A phenylalanine on a loop of the target, a lipocalin-like protein from Prolixibacter, lies against the third helix of a 65-residue minibinder. A phenylalanine on another target loop meets both the second and third helices, and charged and polar side chains surround these rings.

The target sequence is: MTGRTILLGLLLFIAAQPGCKKNDDLPPEKQILGVWVSTSTEDILDFTDEDTFYKSNKNIHEPYRYQLEKDSIEIQYVGESFIAVPPTKHKYTISGSRLTIDFASKHCFGFPTELLTFVKR

The starting binder is: NEEKEKIERLYEKARDEAMRRVKGRSEEERKKVESKLKKLRKYLKKLLSAEFAESAISEFLRSLQ

The predicted pose of the binder on its target:
């Protein structure tokens, strides 16, 4: 007499989404992967895997380590530097094809001190 | 060229600021800073981005006490 609750839970889990690949339903760690284009500069961020992205433009191609947290992204420049570069944490939002990272509140090596917005390619 | 010119201007400002910060220090400390500035300039000449140059300069200046 009480088996219907289990069945309903299973059905919700199995429910197929439409055939469209919507990033909105993915966890942030999956949504962030891929190529992002700055709205204000010529920069491209390429999040190639779960801990690495590259910043590129016509002049550079530079590696960074990153780690997502709930409301922040920890970023560390790992290219050649004059002095060792510590990691820094930044507020971020990701929604659909839009990524915003707050570099204004704390400086990140190789980035301007601005709130930056990127659009997914 | 434009980016390299910007990097050179950033270096000149950093040199002036660094020497100002160590003005009252010993000759040995001032010579160490001058040596570090020469190394910083060599590093900056390899760069193609003023943003990275600004970051490197910022870390260098922070390292001065």
């Amino acid at each position: 007499m009480t088996g219907r609750t289990i069945l309903l839970g299973l059905l919700l889990f199995i429910a197929a989404q439409p055939g469209c690949k919507k990033n909105d339903d993915l966890p942030p760690e999956k949504q962030i992967l891929g190529v992002w284009v700055s709205t204000s500069t010529e920069d491209i961020l390429d999040f190639t895997d779960e801990d690495t992205f590259y910043k590129s433009n016509k002049n550079i191609h530079e590696p960074y380590r990153y780690q997502l947290e709930k409301d922040s992204i920890e970023i560390q420049y790992v290219g050649e530097s004059f002095i060792a570069v510590p990691p820094t944490k930044h507020k971020y939002t990701i929604s659909g094809s839009r990524l915003t990272i707050d570099f204004a509140s704390k400086h990140c090596f190789g980035f301007p001190t601005e709130l930056l917005t990127f659009v997914k390619r | 060229n434009e980016e390299k010119e910007k990097i050179e201007r950033l270096y000149e400002k950093a040199r002036d600021e660094a020497m100002r910060r160590v003005k009252g220090r010993s000759e040995e400390e001032r010579k160490k800073v001058e040596s570090k500035l020469k190394k910083l300039r060599k590093y900056l000449k390899k760069l193609l981005s003023a943003e990275f140059a600004e970051s490197a300069i910022s870390e260098f200046l922070r390292s001065l006490q």

All structures and outcomes here are computed rather than measured, with each effect resting on how a structure prediction model rates the interface. Each variant makes one swap in the parent sequence, meaning the best design so far, and every swap names a binder position.

What happens when Leu40Trp puts a larger side chain in the second helix? The swap is expected to reduce affinity sharply. Leucine rests against the target's Phe82, whereas with tryptophan the binder cannot be placed reliably. The double ring may be too bulky for this space.

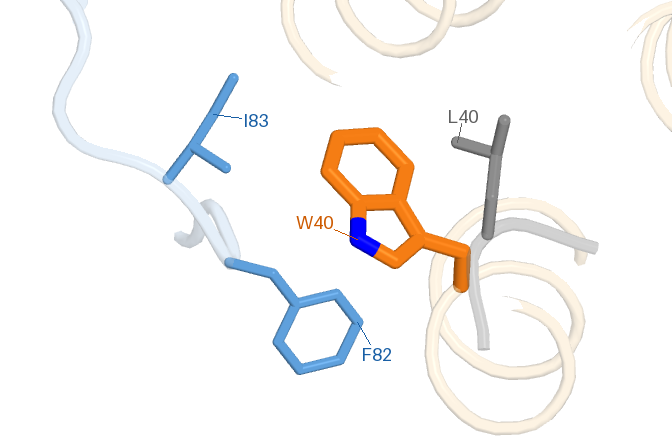
Leu40Trp beside target Phe82 and Ile83, with the old side chain in gray, the new one in orange and target residues in blue. Each close-up shows one of several predicted models, with close polar atoms joined by dashes; the text follows the consensus of the predictions, so the two can differ.

How does Tyr43Ile, a turn further along, fare? It is expected to reduce affinity. Tyrosine lies along target Glu80, Ser81 and Phe82 and hydrogen bonds to the Glu80 backbone. Isoleucine keeps only Phe82, and new contacts elsewhere, including binder Lys36 with that same ring, apparently fail to compensate.

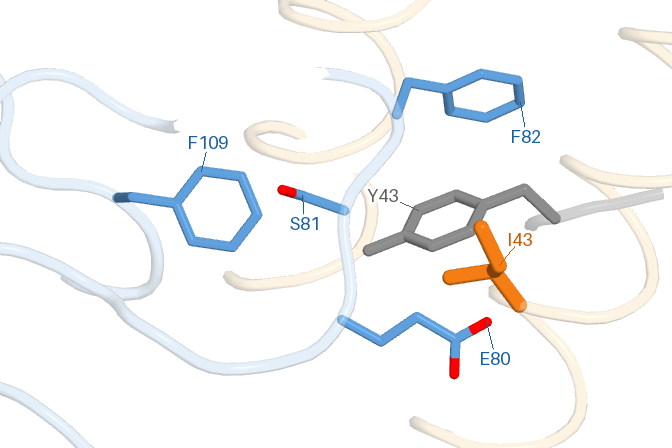
Tyr43Ile with target Glu80, Ser81, Phe82 and Phe109.

What does Lys46Leu do in the same helix? This variant is expected to have reduced affinity. Lysine forms a salt bridge with target Glu80, while leucine finds no lasting partner, which suggests that the positive charge is useful here.

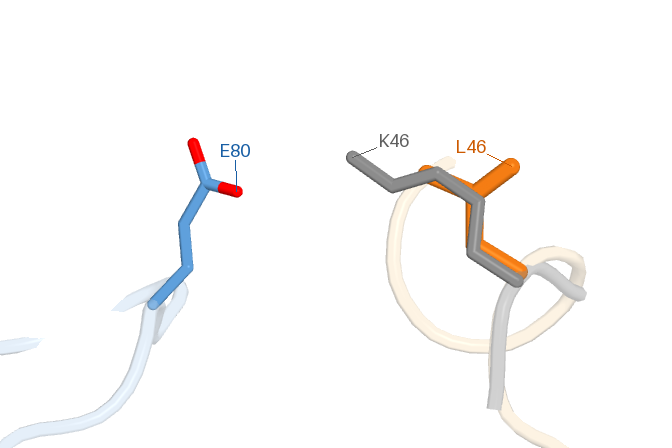
Lys46Leu with target Glu80.

What comes of Arg15Val, in the first helix? It is expected to enhance affinity, and Val15 joins the parent sequence. Neither side chain has a steady contact with the target. Binder Phe60 gains a contact with target Ile83, so the effect may be indirect, but the contacts do not show how it arises.

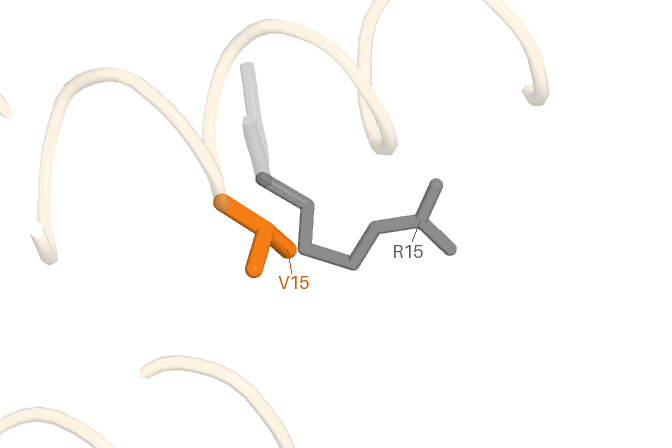
Arg15Val, with no target residue near enough to draw.

How does the loop between the second and third helices respond to Leu47Gln? The swap is expected to reduce affinity. Neither residue engages the target steadily, yet binder Tyr43 loses its packing against target Glu80, and binder Lys46 loses its salt bridge. Leucine may help position those neighbours.

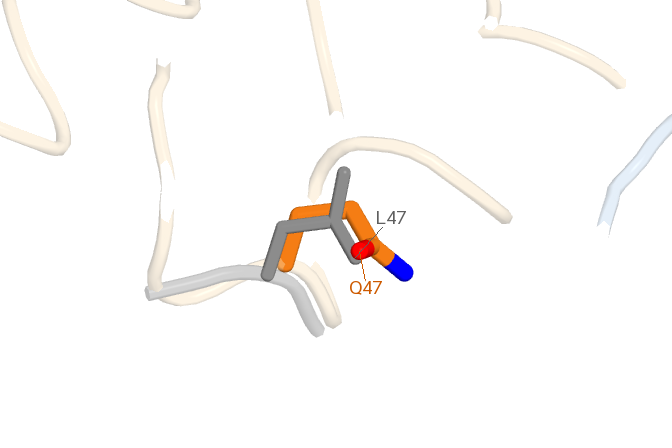
Leu47Gln, with no target residue close enough to show.

What if Tyr43Asn puts a small polar group in the second helix? A large reduction in affinity is expected. Asparagine only grazes target Glu80, giving up tyrosine's backbone hydrogen bond and broad contact with that loop. Binder Lys39 also loses target Phe82. Polarity without reach seems a poor substitute for the ring.

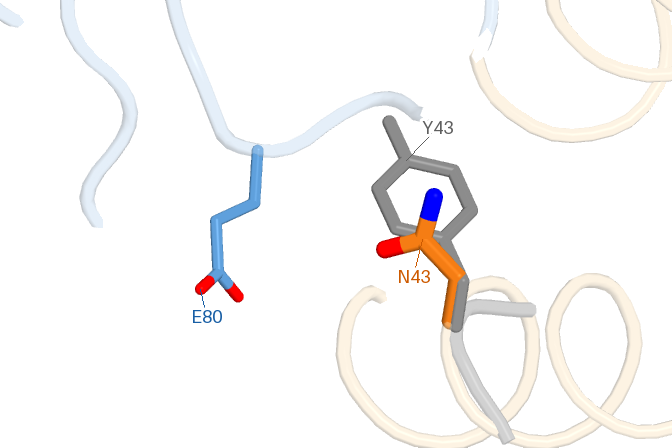
Tyr43Asn with target Glu80, the old binder laid onto the new pose.

What is the effect of Ser55His in the third helix? It is expected to reduce affinity greatly. Serine sits against target Phe109 and hydrogen bonds to target His107 and the Gly110 backbone. The histidine variant has no dependable bound arrangement, perhaps because a ring cannot fit where a small hydroxyl approaches the main chain.

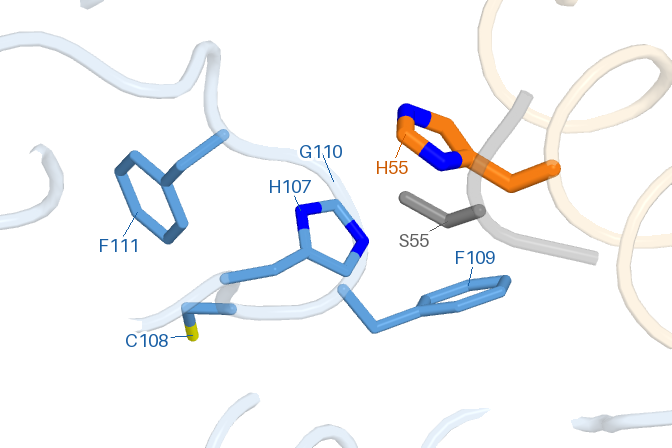
Ser55His with target His107, Cys108, Phe109, Gly110 and Phe111.

How does Glu59Phe, a turn along that helix, compare? Predicted affinity is about the same, and the parent sequence keeps glutamate. Glutamate already touches target Phe109, and phenylalanine adds target Pro86 and His107. A wider contact surface does not necessarily make a better design.

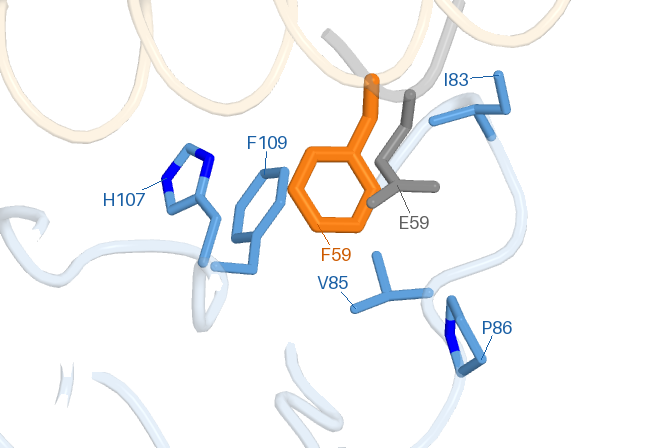
Glu59Phe with target Ile83, Val85, Pro86, His107 and Phe109.

What follows from Leu48Pro in the connecting loop? Affinity is expected to be much reduced. Leucine lies against target Asn59, but with proline the binder's placement becomes uncertain. Proline restricts the backbone and lacks an amide hydrogen, and either property could upset this loop.

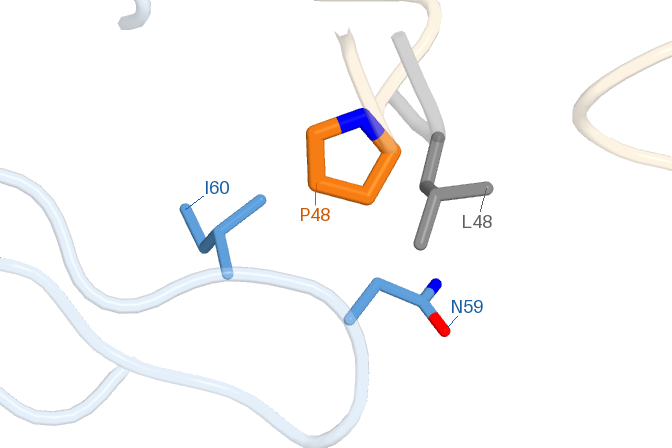
Leu48Pro with target Asn59 and Ile60.

What does reversing a charge in the third helix with Glu51Arg do? It is expected to enhance affinity, and Arg51 is carried forward. Glutamate touches target Gly110 and forms a salt bridge with target Lys55, but it also sits near the target's negative Asp43. Arginine keeps Gly110 and extends to target Phe111 and Pro112. Relief of repulsion and the added packing plausibly outweigh the lost bridge.

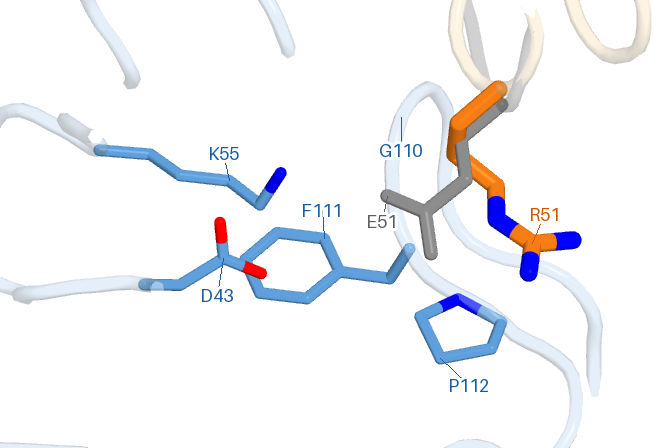
Glu51Arg with target Asp43, Lys55, Gly110, Phe111 and Pro112.

What happens when Ser58Ala removes a hydroxyl from the third helix? Affinity is expected to be essentially unchanged, so serine stays. Neither residue holds a steady target contact in this pose, which fits the neutral result.

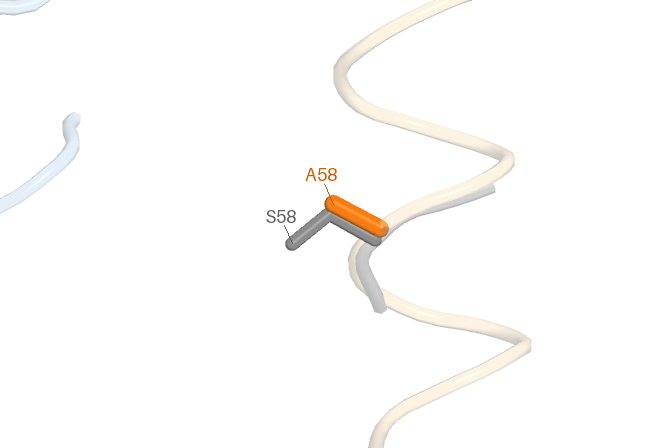
Ser58Ala, with no target residue within drawing distance.

How does the second helix take Lys46His? The swap is expected to reduce affinity. The salt bridge to target Glu80 disappears, as does binder Tyr43's packing against that residue. Histidine is shorter than lysine and mostly uncharged, so it probably falls short for the same reason as leucine.

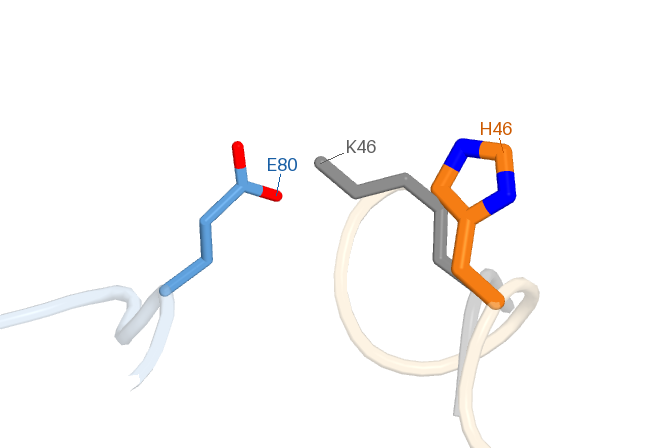
Lys46His with target Glu80.

What results from Phe52His in the third helix? It is expected to reduce affinity markedly. Phenylalanine contacts target Ile60, Glu62, Tyr77, Phe109 and Gly110. With histidine the pose shifts, and the ring meets target Thr41, Asp43 and Pro112, hydrogen bonding to Asp43. Binder Tyr43 leaves target Glu80 and Ser81 for target Ile60 and Phe109. The smaller, more polar ring apparently recovers too little in its new surroundings.

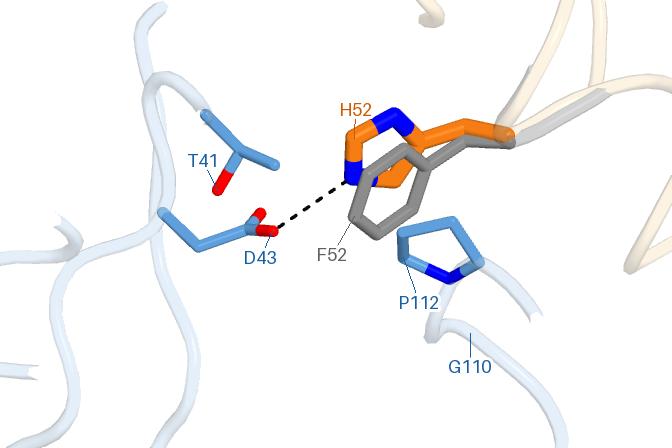
Phe52His with target Thr41, Asp43, Gly110 and Pro112, the old binder laid onto the new pose.

What results from Phe52Tyr at that position? It is expected to enhance affinity, and Tyr52 enters the parent sequence. The pose again shifts, with tyrosine trading phenylalanine's partners for target Asp43, Phe111 and Pro112 and hydrogen bonding to Asp43. Binder Tyr43 leaves target Glu80 and Ser81, touches target Ile60 and hydrogen bonds to target Glu62.

Since histidine also bonds to Asp43, that bond alone cannot explain the gain. The larger ring's contact with Phe111, or the new bond from Tyr43, may make the difference.

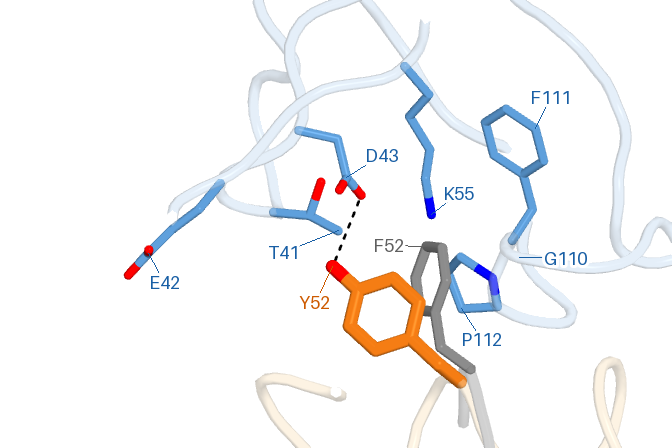
Phe52Tyr with target residues including Asp43, Phe111 and Pro112, the old binder laid onto the new pose.

How does Phe60Leu, further along the third helix, turn out? A steep reduction in affinity is expected. Phenylalanine nestles against target Phe82 and Ile83, while leucine only brushes Phe82. Contacts elsewhere rearrange too, with binder Tyr43 moving from target Ile60 to target Glu80, Phe82 and Ile83. The broad ring may be needed to hold this end of the interface.

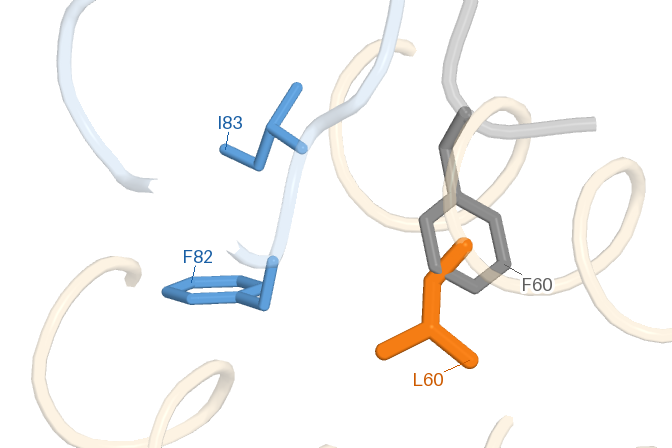
Phe60Leu with target Phe82 and Ile83.

What if Ala56Ile adds bulk in the middle of the third helix? This swap is expected to enhance affinity and is kept. Alanine touches target Phe109, and isoleucine covers both Phe109 and Gly110. Binder Tyr43 and Lys46 leave target Ile60 and regain target Glu80, while binder Glu54 gains a hydrogen bond to target His107. Fuller hydrophobic packing may seat the helix better, though the other contact changes could contribute.

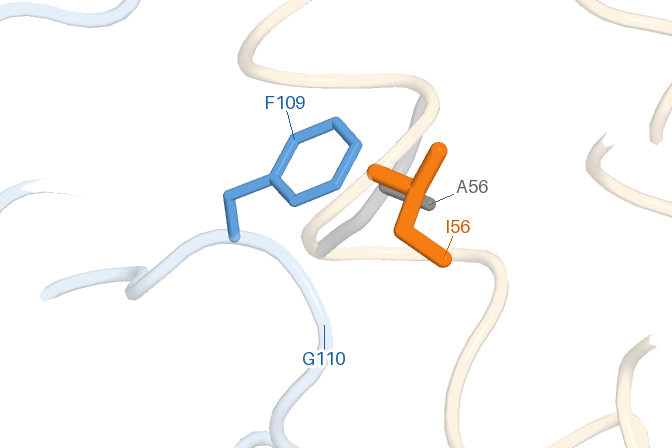
Ala56Ile with target Phe109 and Gly110.

What does Tyr43Met do in the second helix? It is expected to reduce affinity strongly. Tyrosine now hydrogen bonds to target Glu62 and lies against target Glu62, Glu80 and Phe109. Methionine keeps the latter two and adds target Phe82, but Glu62 is lost, along with binder Lys46's salt bridge. A flexible hydrophobic chain seems unable to replace a rigid ring with a hydroxyl.

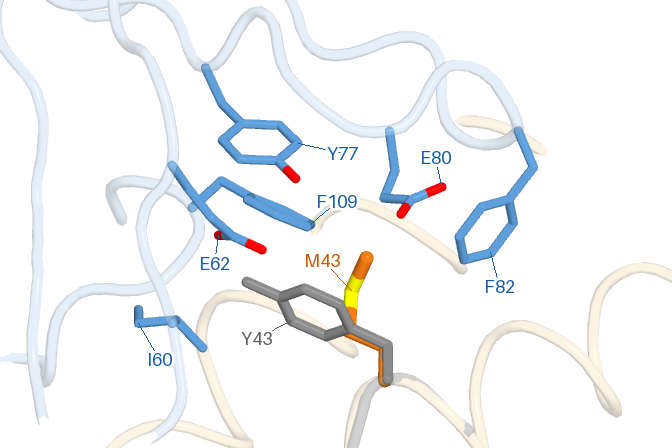
Tyr43Met with target Ile60, Glu62, Tyr77, Glu80, Phe82 and Phe109.

How does Tyr43Ile fare in the current parent sequence? Here it is expected to reduce affinity severely. Tyrosine's contacts with target Glu62, Glu80 and Phe109 give way to a complex that cannot be modelled with confidence. The same swap costs less in the starting design, suggesting that the shifted interface relies more on tyrosine.

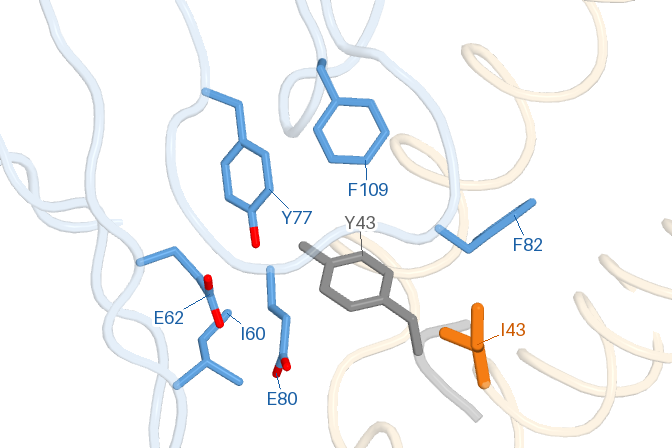
Tyr43Ile with target Ile60, Glu62, Tyr77, Glu80, Phe82 and Phe109.

What comes of Phe60Ile in the third helix? The variant is expected to have greatly reduced affinity. Phenylalanine meets target Phe82 and Ile83, whereas isoleucine leaves the binder without a reliable placement. Together with the leucine result, this suggests that hydrophobicity is insufficient here without the ring's size or shape.

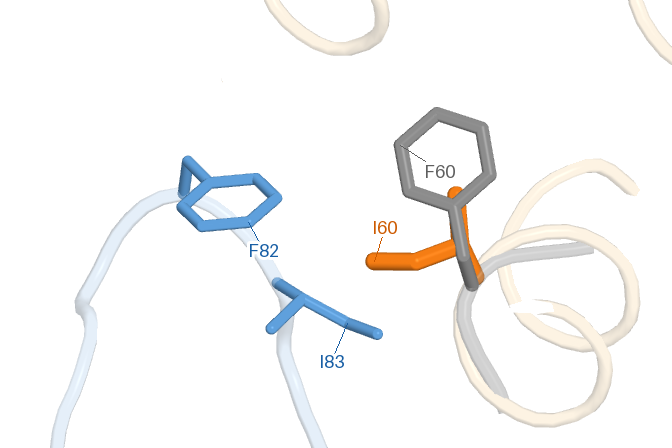
Phe60Ile with target Phe82 and Ile83, the variant laid onto the earlier design's pose.

The best design carries Arg15Val, Glu51Arg, Phe52Tyr and Ala56Ile. Together these swaps are expected to enhance affinity greatly over the start, and the interface is predicted with confidence.

Its sequence is: NEEKEKIERLYEKAVDEAMRRVKGRSEEERKKVESKLKKLRKYLKKLLSARYAESIISEFLRSLQ

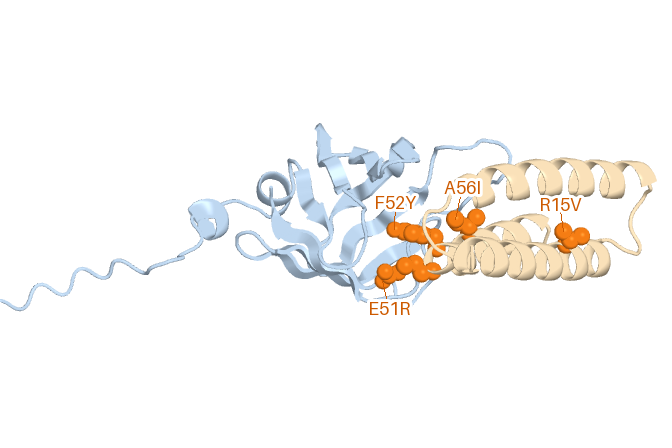
The whole final complex, with the target in pale blue, the binder in pale orange and side chains that differ from the start as orange spheres.

Against this target, the predictions favor a third helix fitted closely to the target loop running from His107 to Glu114. A small serine at binder position 55 hydrogen bonds to that loop's backbone, isoleucine at 56 covers target Phe109 and Gly110, and binder Glu54 and Ser58 bond to target His107. Arginine is preferred to glutamate at binder position 51, where it ends up reaching target Glu114 and the Ser40 backbone. Tyrosine at 52 combines a hydrogen bond to target Asp43 with packing against target Phe111 and Pro112.

Elsewhere, they favor phenylalanine at binder position 60 and leucine at 40 against target Phe82, tyrosine at 43 to bond with target Glu62, and lysine at 46 to pair with target Glu80. The binder's loop leucines at 47 and 48 are best kept, and valine at 15 helps for reasons the contacts leave open.

The predictions disfavor nonaromatic replacements at binder positions 43 and 60, added bulk at 40 or 55, histidine at 52, proline at 48 and loss of the positive charge at 46.